Dihydroneopterin aldolase is a bacterial enzyme of folate biosynthesis. The site considered here was a largely helical surface with an adjoining loop, and the binder was a nanobody (VHH).

Target sequence: MAGDVPRVASKLRRARLMSGALPGWITIRGLRCDGRQGVAAERRAQSSEYLVDISCHSDLSRAVALDDLAAAVDIAAIAATVRREMAARPRALVERMTADVARALFDSFAALDEVRVRVEKPHPDGLGAEAESVEIALTRDNAARGLS

Starting nanobody sequence: QVQLVESGGGLVQPGGSLRLSCAASGFPPGKYGSYAMGWFRQAPGQGLEAVAAIGGLGLITYYADSVKGRFTISRDNSKNTLYLQMNSLRAEDTAVYYCAAAAYLDDILNGVLDYWGQGTLVTVSS

Computed backbone of the complex, before any changes:
């Protein structure tokens, strides 16, 4: 971070946009993330690569009107948040991993009102399948109530 | 319009503790919990320093190295309030402490703030 002095908030973040909302989805597909997951403790100690799909719903009107990254939900920041949360701790279930990622997005980004997160585990043991996945769709209100 | 008002500052001896509060008003109903929050401080004659940050749901926290293990940031979204518990205070913690809000958690860490308060003075002195 350049310097420790905080900057005054960007006026672009406070600027009124053109009238009307523009609801939309921002999607990342196939994000490669490291994670530690497994019901068995030895599997949960090992890091593996997962594929994560993320769809985030928000009002896109400021980004469209201003054509400026400062007015948009930063896709690179979303990806970084997902990667950090996937790697943050071991989990027994992919369901928990998926839910934790969805909640971390709401924790980090005020502009999001709905997220959909799909975590794919390639070559799951014992299934004879190419991959398995869990997808969770949450609204901000449900995420706040469902925290554990 | 959003207002952030800090309180809880005062004079304390080294090794002591203080708890700062920040009362938020003017957010649309239910929207305080969407914003990331943070604490900044400015010592006399110095620039502003980011102290701690917390995500909108209270899940992710960050601390400056100078305060890790001594300070704890927390929030109560039902009361629209942010807290900073400061333990094991040192003379170098003497500063005006500011509460701040941003739409993105990483923006707090980068000093890109949407709202901030007028500050509360903490003095750590024998």
């Amino acid at each position: 971070m350049a310097g420790d002095v905080p900057r005054v908030a960007s006026k672009l973040r406070r600027a009124r946009l053109m009238s009307g909302a523009l609801p939309g989805w921002i999607t990342i597909r196939g994000l490669r993330c490291d994670g530690r997951q497994g019901v068995a403790a030895e599997r949960r100690a090992q890091s593996s690569e997962y594929l994560v799909d993320i769809s985030c719903h928000s009002d896109l009107s400021r980004a469209v009107a201003l054509d400026d990254l400062a007015a948009a939900v930063d896709i690179a920041a979303i990806a970084a948040t997902v990667r950090r949360e996937m790697a943050a701790r071991p989990r027994a279930l992919v369901e928990r991993m998926t839910a934790d990622v969805a909640r971390a997005l709401f924790d980090s980004f005020a502009a999001l009102d709905e997220v959909r997160v799909r975590v794919e585990k390639p070559h799951p043991d014992g299934l004879g399948a190419e991959a398995e996945s869990v997808e969770i769709a949450l609204t901000r209100d449900n995420a706040a109530r469902g925290l554990s | 319009q959003v207002q952030l008002v800090e309180s809880g500052g005062g004079l304390v001896q080294p090794g002591g503790s203080l708890r700062l509060s920040c009362a938020a008003s003017g957010f649309p109903p239910g929207k305080y919990g969407s914003y990331a929050m943070g604490w900044f401080r400015q010592a006399p004659g110095q620039g502003l320093e980011a102290v701690a940050a917390i995500g909108g749901l209270g899940l992710i926290t960050y601390y400056a190295d100078s305060v890790k293990g001594r300070f704890t940031i927390s929030r109560d979204n039902s009361k629209n309030t942010l807290y900073l518990q400061m333990n094991s205070l040192r003379a170098e913690d003497t500063a005006v402490y500011y509460c701040a809000a941003a739409a993105y958690l990483d923006d707090i860490l980068n000093g890109v703030l949407d709202y901030w308060g007028q500050g509360t003075l903490v003095t750590v002195s024998s």

Residues are numbered sequentially along each chain, without an antibody numbering scheme. On the target, a helix bearing Arg103, Asp107 and Ser108 led into a loop at Phe109 and Ala110, with Arg84, Arg140 and Ala144 nearby. All structures and outcomes came from computational prediction, and none was measured. Each step was compared with the parent sequence, the best-ranked design up to that point.

## Step 1: Position 113

Mutating leucine 113 to proline in CDR3 improved the modelled interface. Leu113 had only grazed the target's Arg7, Val8 and Ser10, and the proline made no stable contact, so contacts did not explain the gain. The pose shifted, perhaps because proline restricted the loop's conformation. This variant became the parent sequence.

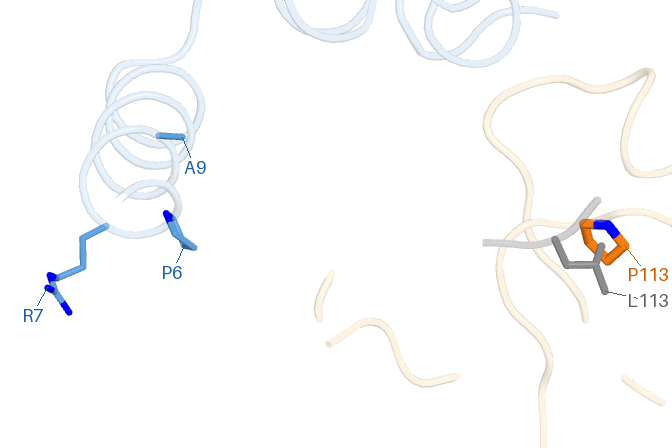
Leucine 113 to proline beside target Pro6, Arg7 and Ala9, with the old side chain gray, the new one orange and target residues blue. The close-ups each come from a single predicted structure, whose polar contacts are dashed; the description keeps to bonds found in a majority of the models.

## Step 2: Positions 35 and 105

Tyrosine 35 to proline in CDR1, combined with leucine 105 to tryptophan in CDR3, ranked far worse. Trp105 kept the leucine's backbone hydrogen bond and packing with target Ser108. In the shifted pose, however, Pro35 scarcely reached target Ala110, against which the tyrosine had rested, and binder Ser34 also lost its packing there. Binder Gly33 gained a backbone hydrogen bond to Ala110, while binder Lys31 approached the like charge of target Arg62.

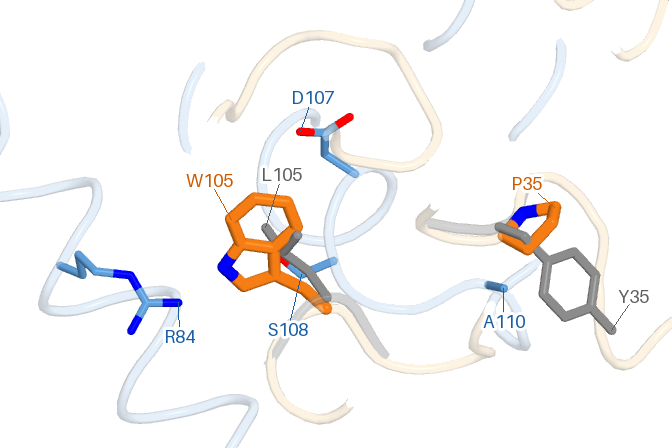
Tyrosine 35 to proline and leucine 105 to tryptophan, with target Arg84, Asp107, Ser108 and Ala110.

## Step 3: Positions 56 and 59

Two CDR2 mutations, glycine 56 to alanine and leucine 59 to isoleucine, left the ranking essentially unchanged. Although the pose moved, both positions kept their backbone hydrogen bonds to target Asp107. The alanine methyl added packing against that aspartate, and isoleucine lay against target Arg103 and Asp107 as leucine had. The parent sequence was retained.

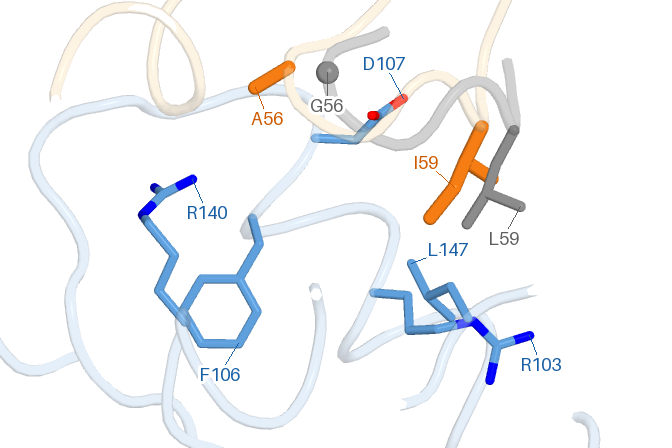
Glycine 56 to alanine and leucine 59 to isoleucine, with target Arg103, Phe106 and Asp107.

## Step 4: Position 33

The mutation of glycine 33 to lysine in CDR1 gave a variant predicted to bind worse. Glycine had made marginal contact with target Arg140, whereas lysine formed a salt bridge with target Asp141. An exposed ion pair often yields little net energy, and this one may not have compensated for the loss of glycine's backbone freedom.

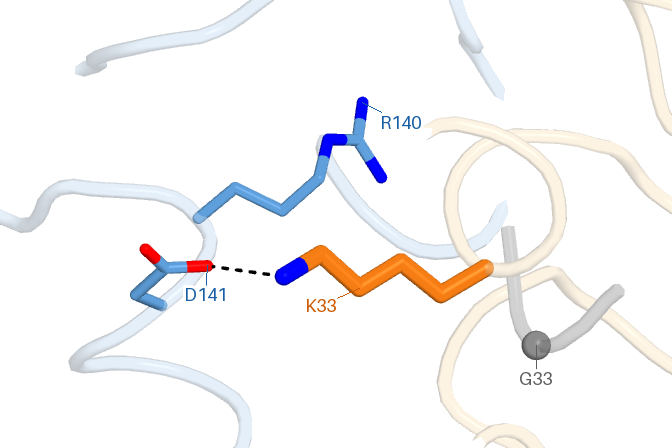
Glycine 33 to lysine, with target Arg140 and Asp141.

## Step 5: Positions 57 and 60

With leucine 57 to histidine and isoleucine 60 to lysine, the modelled interface deteriorated sharply. In the parent sequence, Leu57 lay against target Phe106, Asp107 and Ala144, and Ile60 against Ala104 and Asp107, while both backbones hydrogen-bonded to the aspartate. The variant could not be placed reliably. Polar replacements may have disrupted this CDR2 packing, but their effects were not separable.

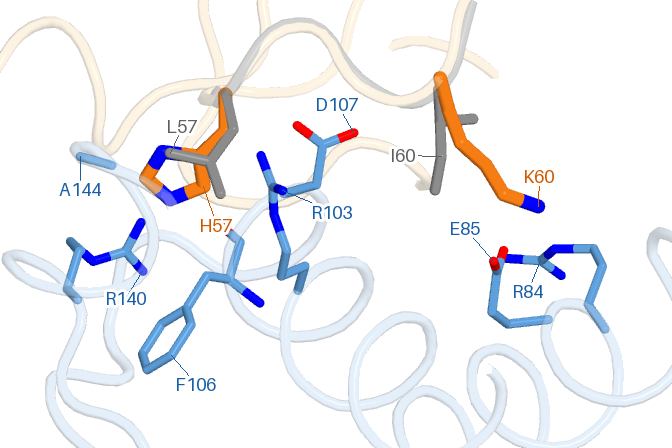
Leucine 57 to histidine and isoleucine 60 to lysine, laid onto the parent pose, with target Arg84, Phe106, Asp107 and Ala144.

## Step 6: Positions 35 and 60

Pairing tyrosine 35 to isoleucine with isoleucine 60 to asparagine produced a far worse ranking. Ile35 retained only a trace of the tyrosine's contact with target Ala110. Asn60 gave up packing against target Ala104 and Asp107, but kept its backbone hydrogen bond and added another to Asp107. As in step 2, the decline accompanied loss of the aromatic ring, again alongside a second mutation.

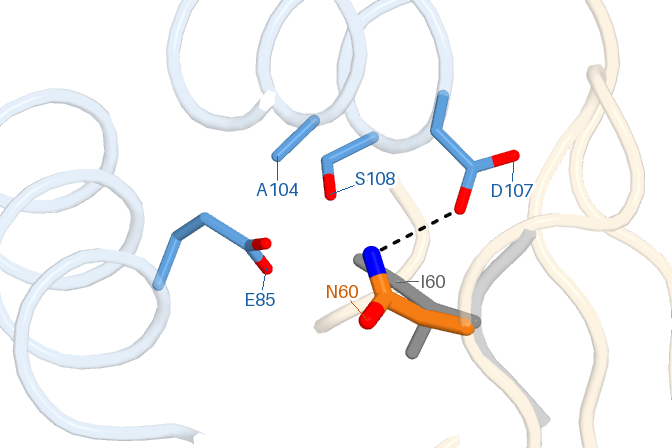
Isoleucine 60 to asparagine, with target Glu85, Ala104, Asp107 and Ser108.

## Step 7: Position 105

On its own, leucine 105 to tryptophan ranked worse. The backbone hydrogen bond and packing with target Ser108 persisted, so the contacts offered no explanation, although the pose shifted. The decline was smaller than in step 2, suggesting that Pro35 had added to the penalty there.

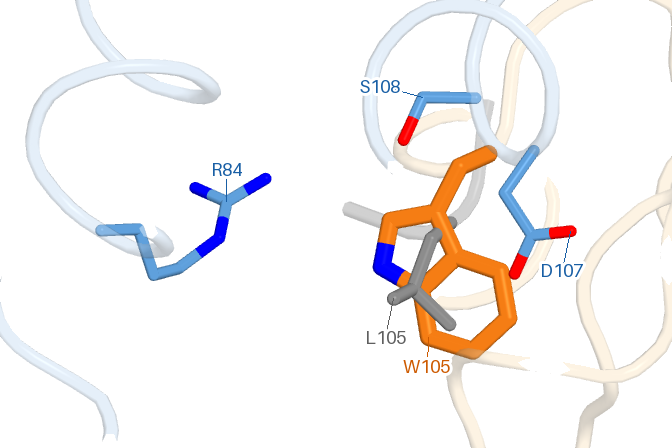
Leucine 105 to tryptophan, with target Arg84, Asp107 and Ser108.

## Step 8: Positions 60 and 105

A variant carrying isoleucine 60 to asparagine and leucine 105 to tryptophan was predicted to bind about as well as the parent sequence and was not adopted. Asn60 lost the isoleucine's packing but kept the backbone hydrogen bond to target Asp107, and Trp105 engaged target Ser108 as before. Asparagine apparently offset the cost of tryptophan, for reasons the contacts did not reveal.

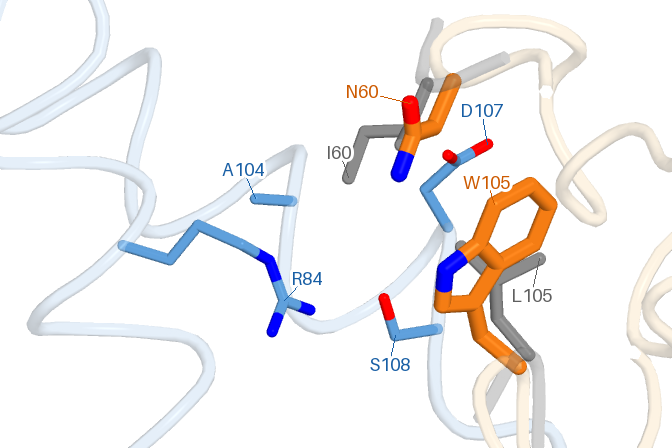
Isoleucine 60 to asparagine and leucine 105 to tryptophan, with target Arg84, Ala104, Asp107 and Ser108.

## Step 9: Positions 34 and 35

The modelled interface deteriorated greatly with serine 34 to methionine and tyrosine 35 to leucine. Both original CDR1 residues had rested against target Ala110, and the serine also against Arg140. No dependable pose emerged for the variant. Methionine may have been too large for the serine's place, or leucine a poor substitute for the flat tyrosine ring.

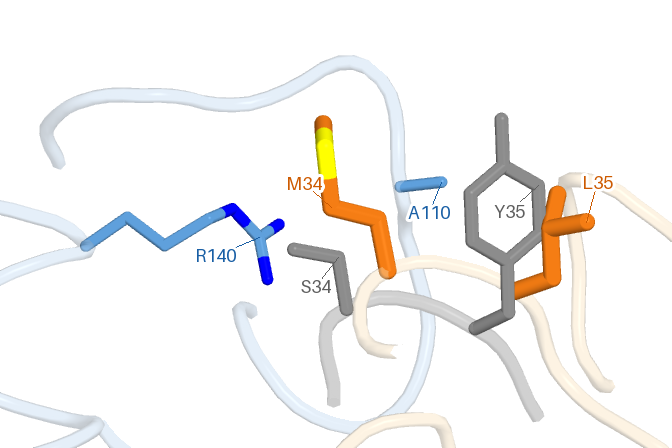
Serine 34 to methionine and tyrosine 35 to leucine, with target Ala110 and Arg140.

## Step 10: Position 60

Mutating isoleucine 60 to arginine worsened the ranking. Arginine kept the backbone hydrogen bond to target Asp107 and added a hydrogen bond to Ser108, while binder Ser34 gained one to target Arg140. However, the isoleucine's packing was lost and a positive charge now lay near target Arg84. Repulsion plausibly outweighed the new bonds.

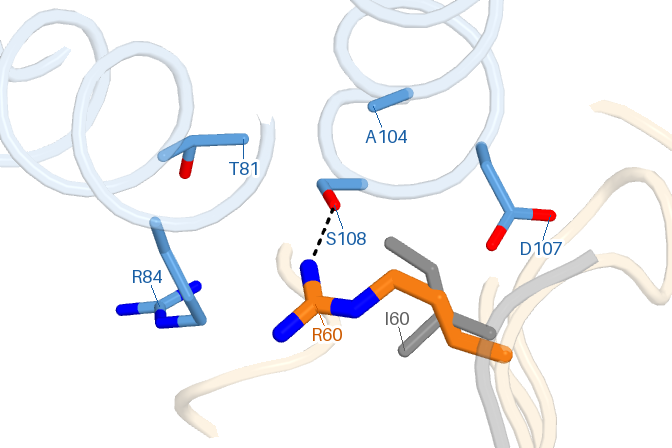
Isoleucine 60 to arginine, with target Arg84, Ala104, Asp107 and Ser108.

## Step 11: Positions 35 and 58

With tyrosine 35 to threonine and glycine 58 to lysine, the nanobody was predicted to bind far worse. Its placement was too uncertain to assign contacts. The pair removed the ring that had met target Ala110 and put a long side chain where the Gly58 backbone had bonded to target Asp107. Either change could have been responsible.

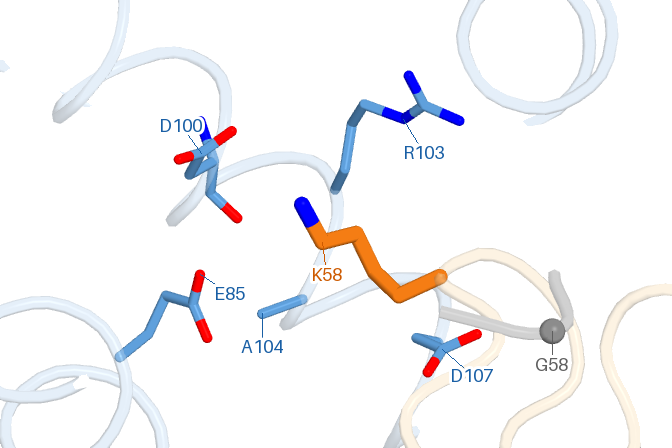
Glycine 58 to lysine, laid onto the parent pose, with target Asp100, Arg103, Ala104 and Asp107.

## Step 12: Positions 57 and 59

Leucine 57 to tryptophan together with leucine 59 to asparagine ranked far worse. The two leucines had flanked target Asp107, with Leu57 reaching Phe106 and Ala144 and Leu59 reaching Arg103. The variant had no reliable pose. Added bulk on one side or lost hydrophobic surface on the other may have unsettled CDR2.

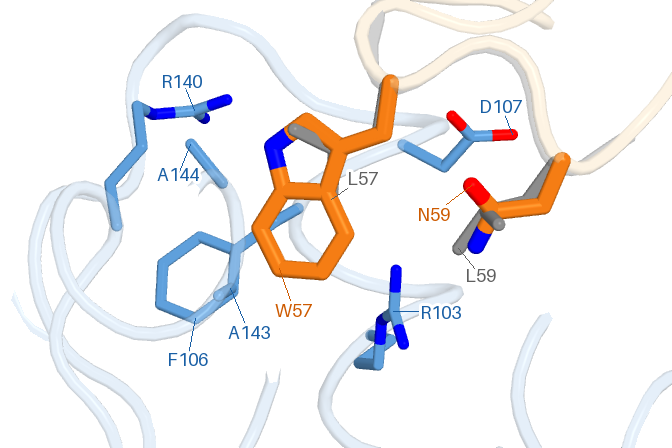
Leucine 57 to tryptophan and leucine 59 to asparagine, laid onto the parent pose, with target Arg103, Phe106, Asp107 and Ala144.

## Step 13: Position 34

The single mutation of serine 34 to glutamate caused a large deterioration of the modelled interface. Glutamate preserved the packing against target Ala110 and Arg140 and formed a salt bridge with the arginine, but the pose shifted. Together with the methionine of step 9, this suggested limited room for a long side chain, even one of complementary charge.

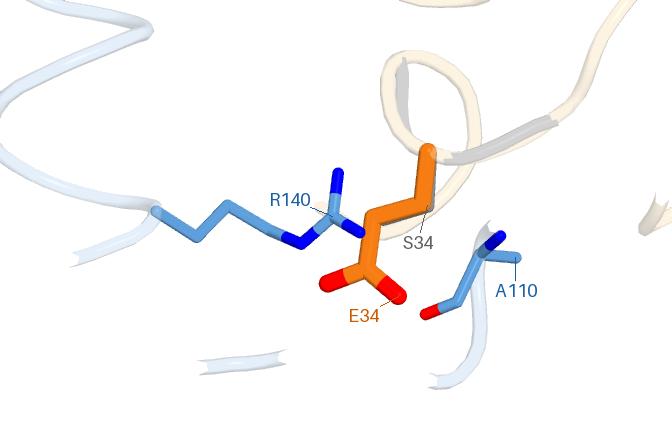
Serine 34 to glutamate, with the parent binder laid onto the new pose beside target Ala110 and Arg140.

## Step 14: Positions 104 and 105

Tyrosine 104 to threonine together with leucine 105 to tryptophan ranked better, and both mutations entered the parent sequence. Tyr104 had hydrogen-bonded to the backbone of target Ala72 and rested on Phe109, whereas threonine only brushed Ser108 and Phe109. Trp105 maintained the contacts with Ser108. Binder Ile60 lost its packing, and binder Asp106 its salt bridge to target Arg84.

These losses did not explain the gain. Since tryptophan alone had ranked worse, Thr104 made the difference, possibly because a smaller neighbour let CDR3 accommodate the indole.

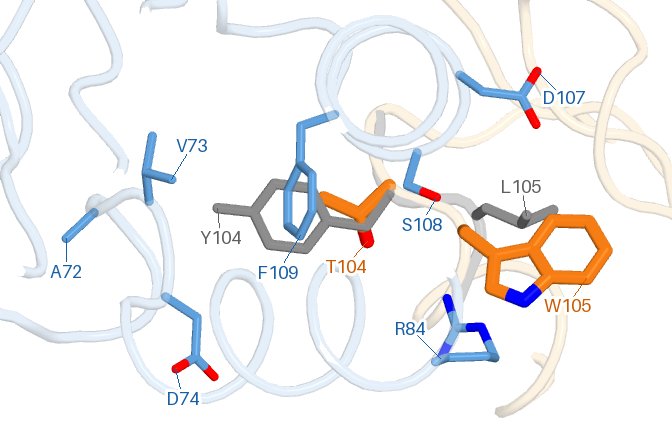
Tyrosine 104 to threonine and leucine 105 to tryptophan, with target Ala72, Arg84, Ser108 and Phe109.

## Step 15: Positions 57 and 59

The variant with leucine 57 to tryptophan and leucine 59 to tyrosine was predicted to bind far worse. Trp57 traded packing against target Asp107 and Ala144 for Arg140 and Ala143, and Tyr59 hydrogen-bonded to target Glu85 and Asp100. The binder's Ile60 packing and Asp106 salt bridge returned. However, binder Gly56 and Gly58 each lost a backbone hydrogen bond to Asp107, and binder Ser34 no longer rested on Arg140. The backbone bonds around the aspartate appeared to matter more than the added contacts.

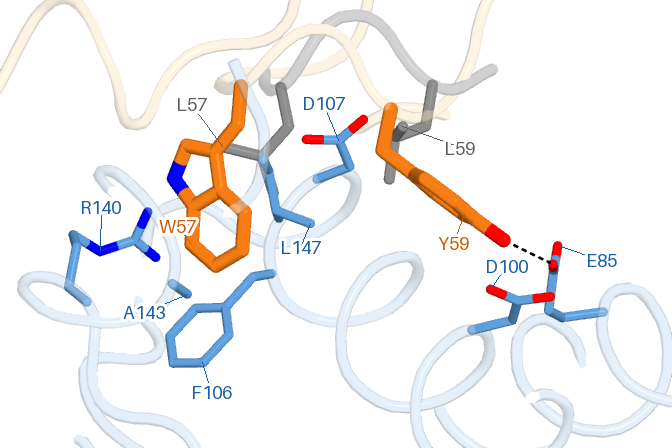
Leucine 57 to tryptophan and leucine 59 to tyrosine, with target Glu85, Asp100, Asp107, Arg140 and Ala143.

## Step 16: Positions 36 and 56

Alanine 36 to proline in CDR1 and glycine 56 to alanine in CDR2 together improved the modelled interface and were carried forward. Ala36 had made no lasting contact, whereas proline settled against target Ser108. Ala56 added packing against target Asp107 while preserving the backbone hydrogen bonds. Binder Tyr35 and Thr104 also gained packing against target Ala110 and Phe109, respectively. Both mutations plausibly filled small gaps, although neither was tested alone.

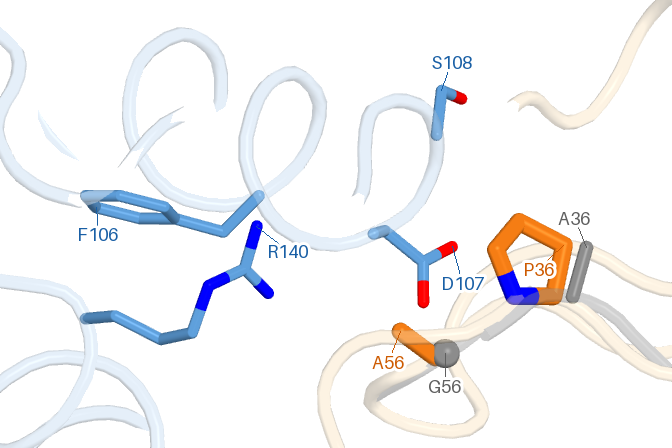
Alanine 36 to proline and glycine 56 to alanine, with target Phe106, Asp107, Ser108 and Arg140.

## Step 17: Position 60

Isoleucine 60 to asparagine made no appreciable difference to the ranking, and isoleucine was retained. In this background, either residue met target Asp107 only through a backbone hydrogen bond, which probably accounted for the tolerance.

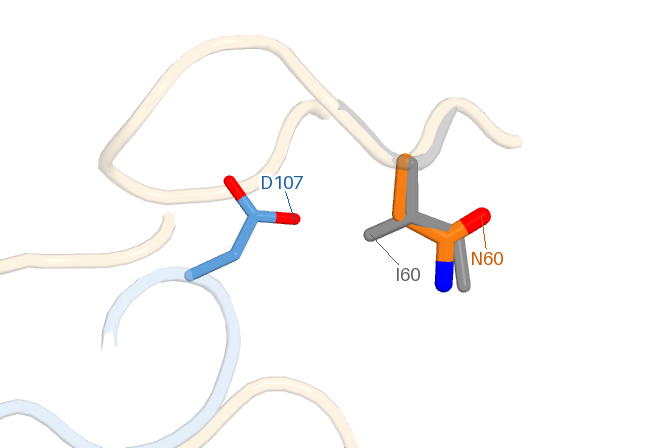
Isoleucine 60 to asparagine, with the parent binder laid onto the new pose beside target Asp107.

## The resulting design and the site's preferences

The best design arose in step 16 and ranked far better than the starting nanobody. It carried alanine 36 to proline, glycine 56 to alanine, tyrosine 104 to threonine, leucine 105 to tryptophan and leucine 113 to proline, and its interface was predicted with confidence.

Final sequence: QVQLVESGGGLVQPGGSLRLSCAASGFPPGKYGSYPMGWFRQAPGQGLEAVAAIGALGLITYYADSVKGRFTISRDNSKNTLYLQMNSLRAEDTAVYYCAAAATWDDILNGVPDYWGQGTLVTVSS

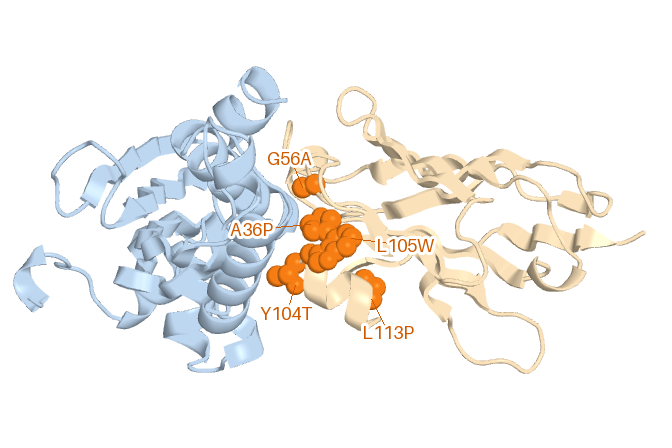
The whole final complex, with the target pale blue, the binder pale orange and side chains that differ from the start as orange spheres.

The predictions favored a binder whose backbone at positions 56 to 60 hydrogen-bonded to target Asp107. This arrangement went with a small residue at 56, leucine at 57, glycine at 58 and leucine or isoleucine at 59. Position 60 accepted isoleucine or, alongside Trp105, asparagine. In CDR3, the backbones of Ala103 and Trp105 bonded to target Ala110 and Ser108, with tryptophan favored in combination with the smaller Thr104, and proline was preferred at 113, outside the contact surface. In CDR1, the favored residues were a small Ser34 against target Ala110 and Arg140, an aromatic Tyr35 on Ala110 and a compact Pro36 on Ser108.

The predictions disfavored lysine at binder position 33, long side chains at 34 and positive charge at 60. Every variant replacing Tyr35, Leu57 or Gly58 also ranked far worse, although each carried a second mutation. New salt bridges and side-chain hydrogen bonds were poor guides to predicted binding, which was better served by a close fit that preserved the backbone hydrogen bonds to target Asp107, Ser108 and Ala110.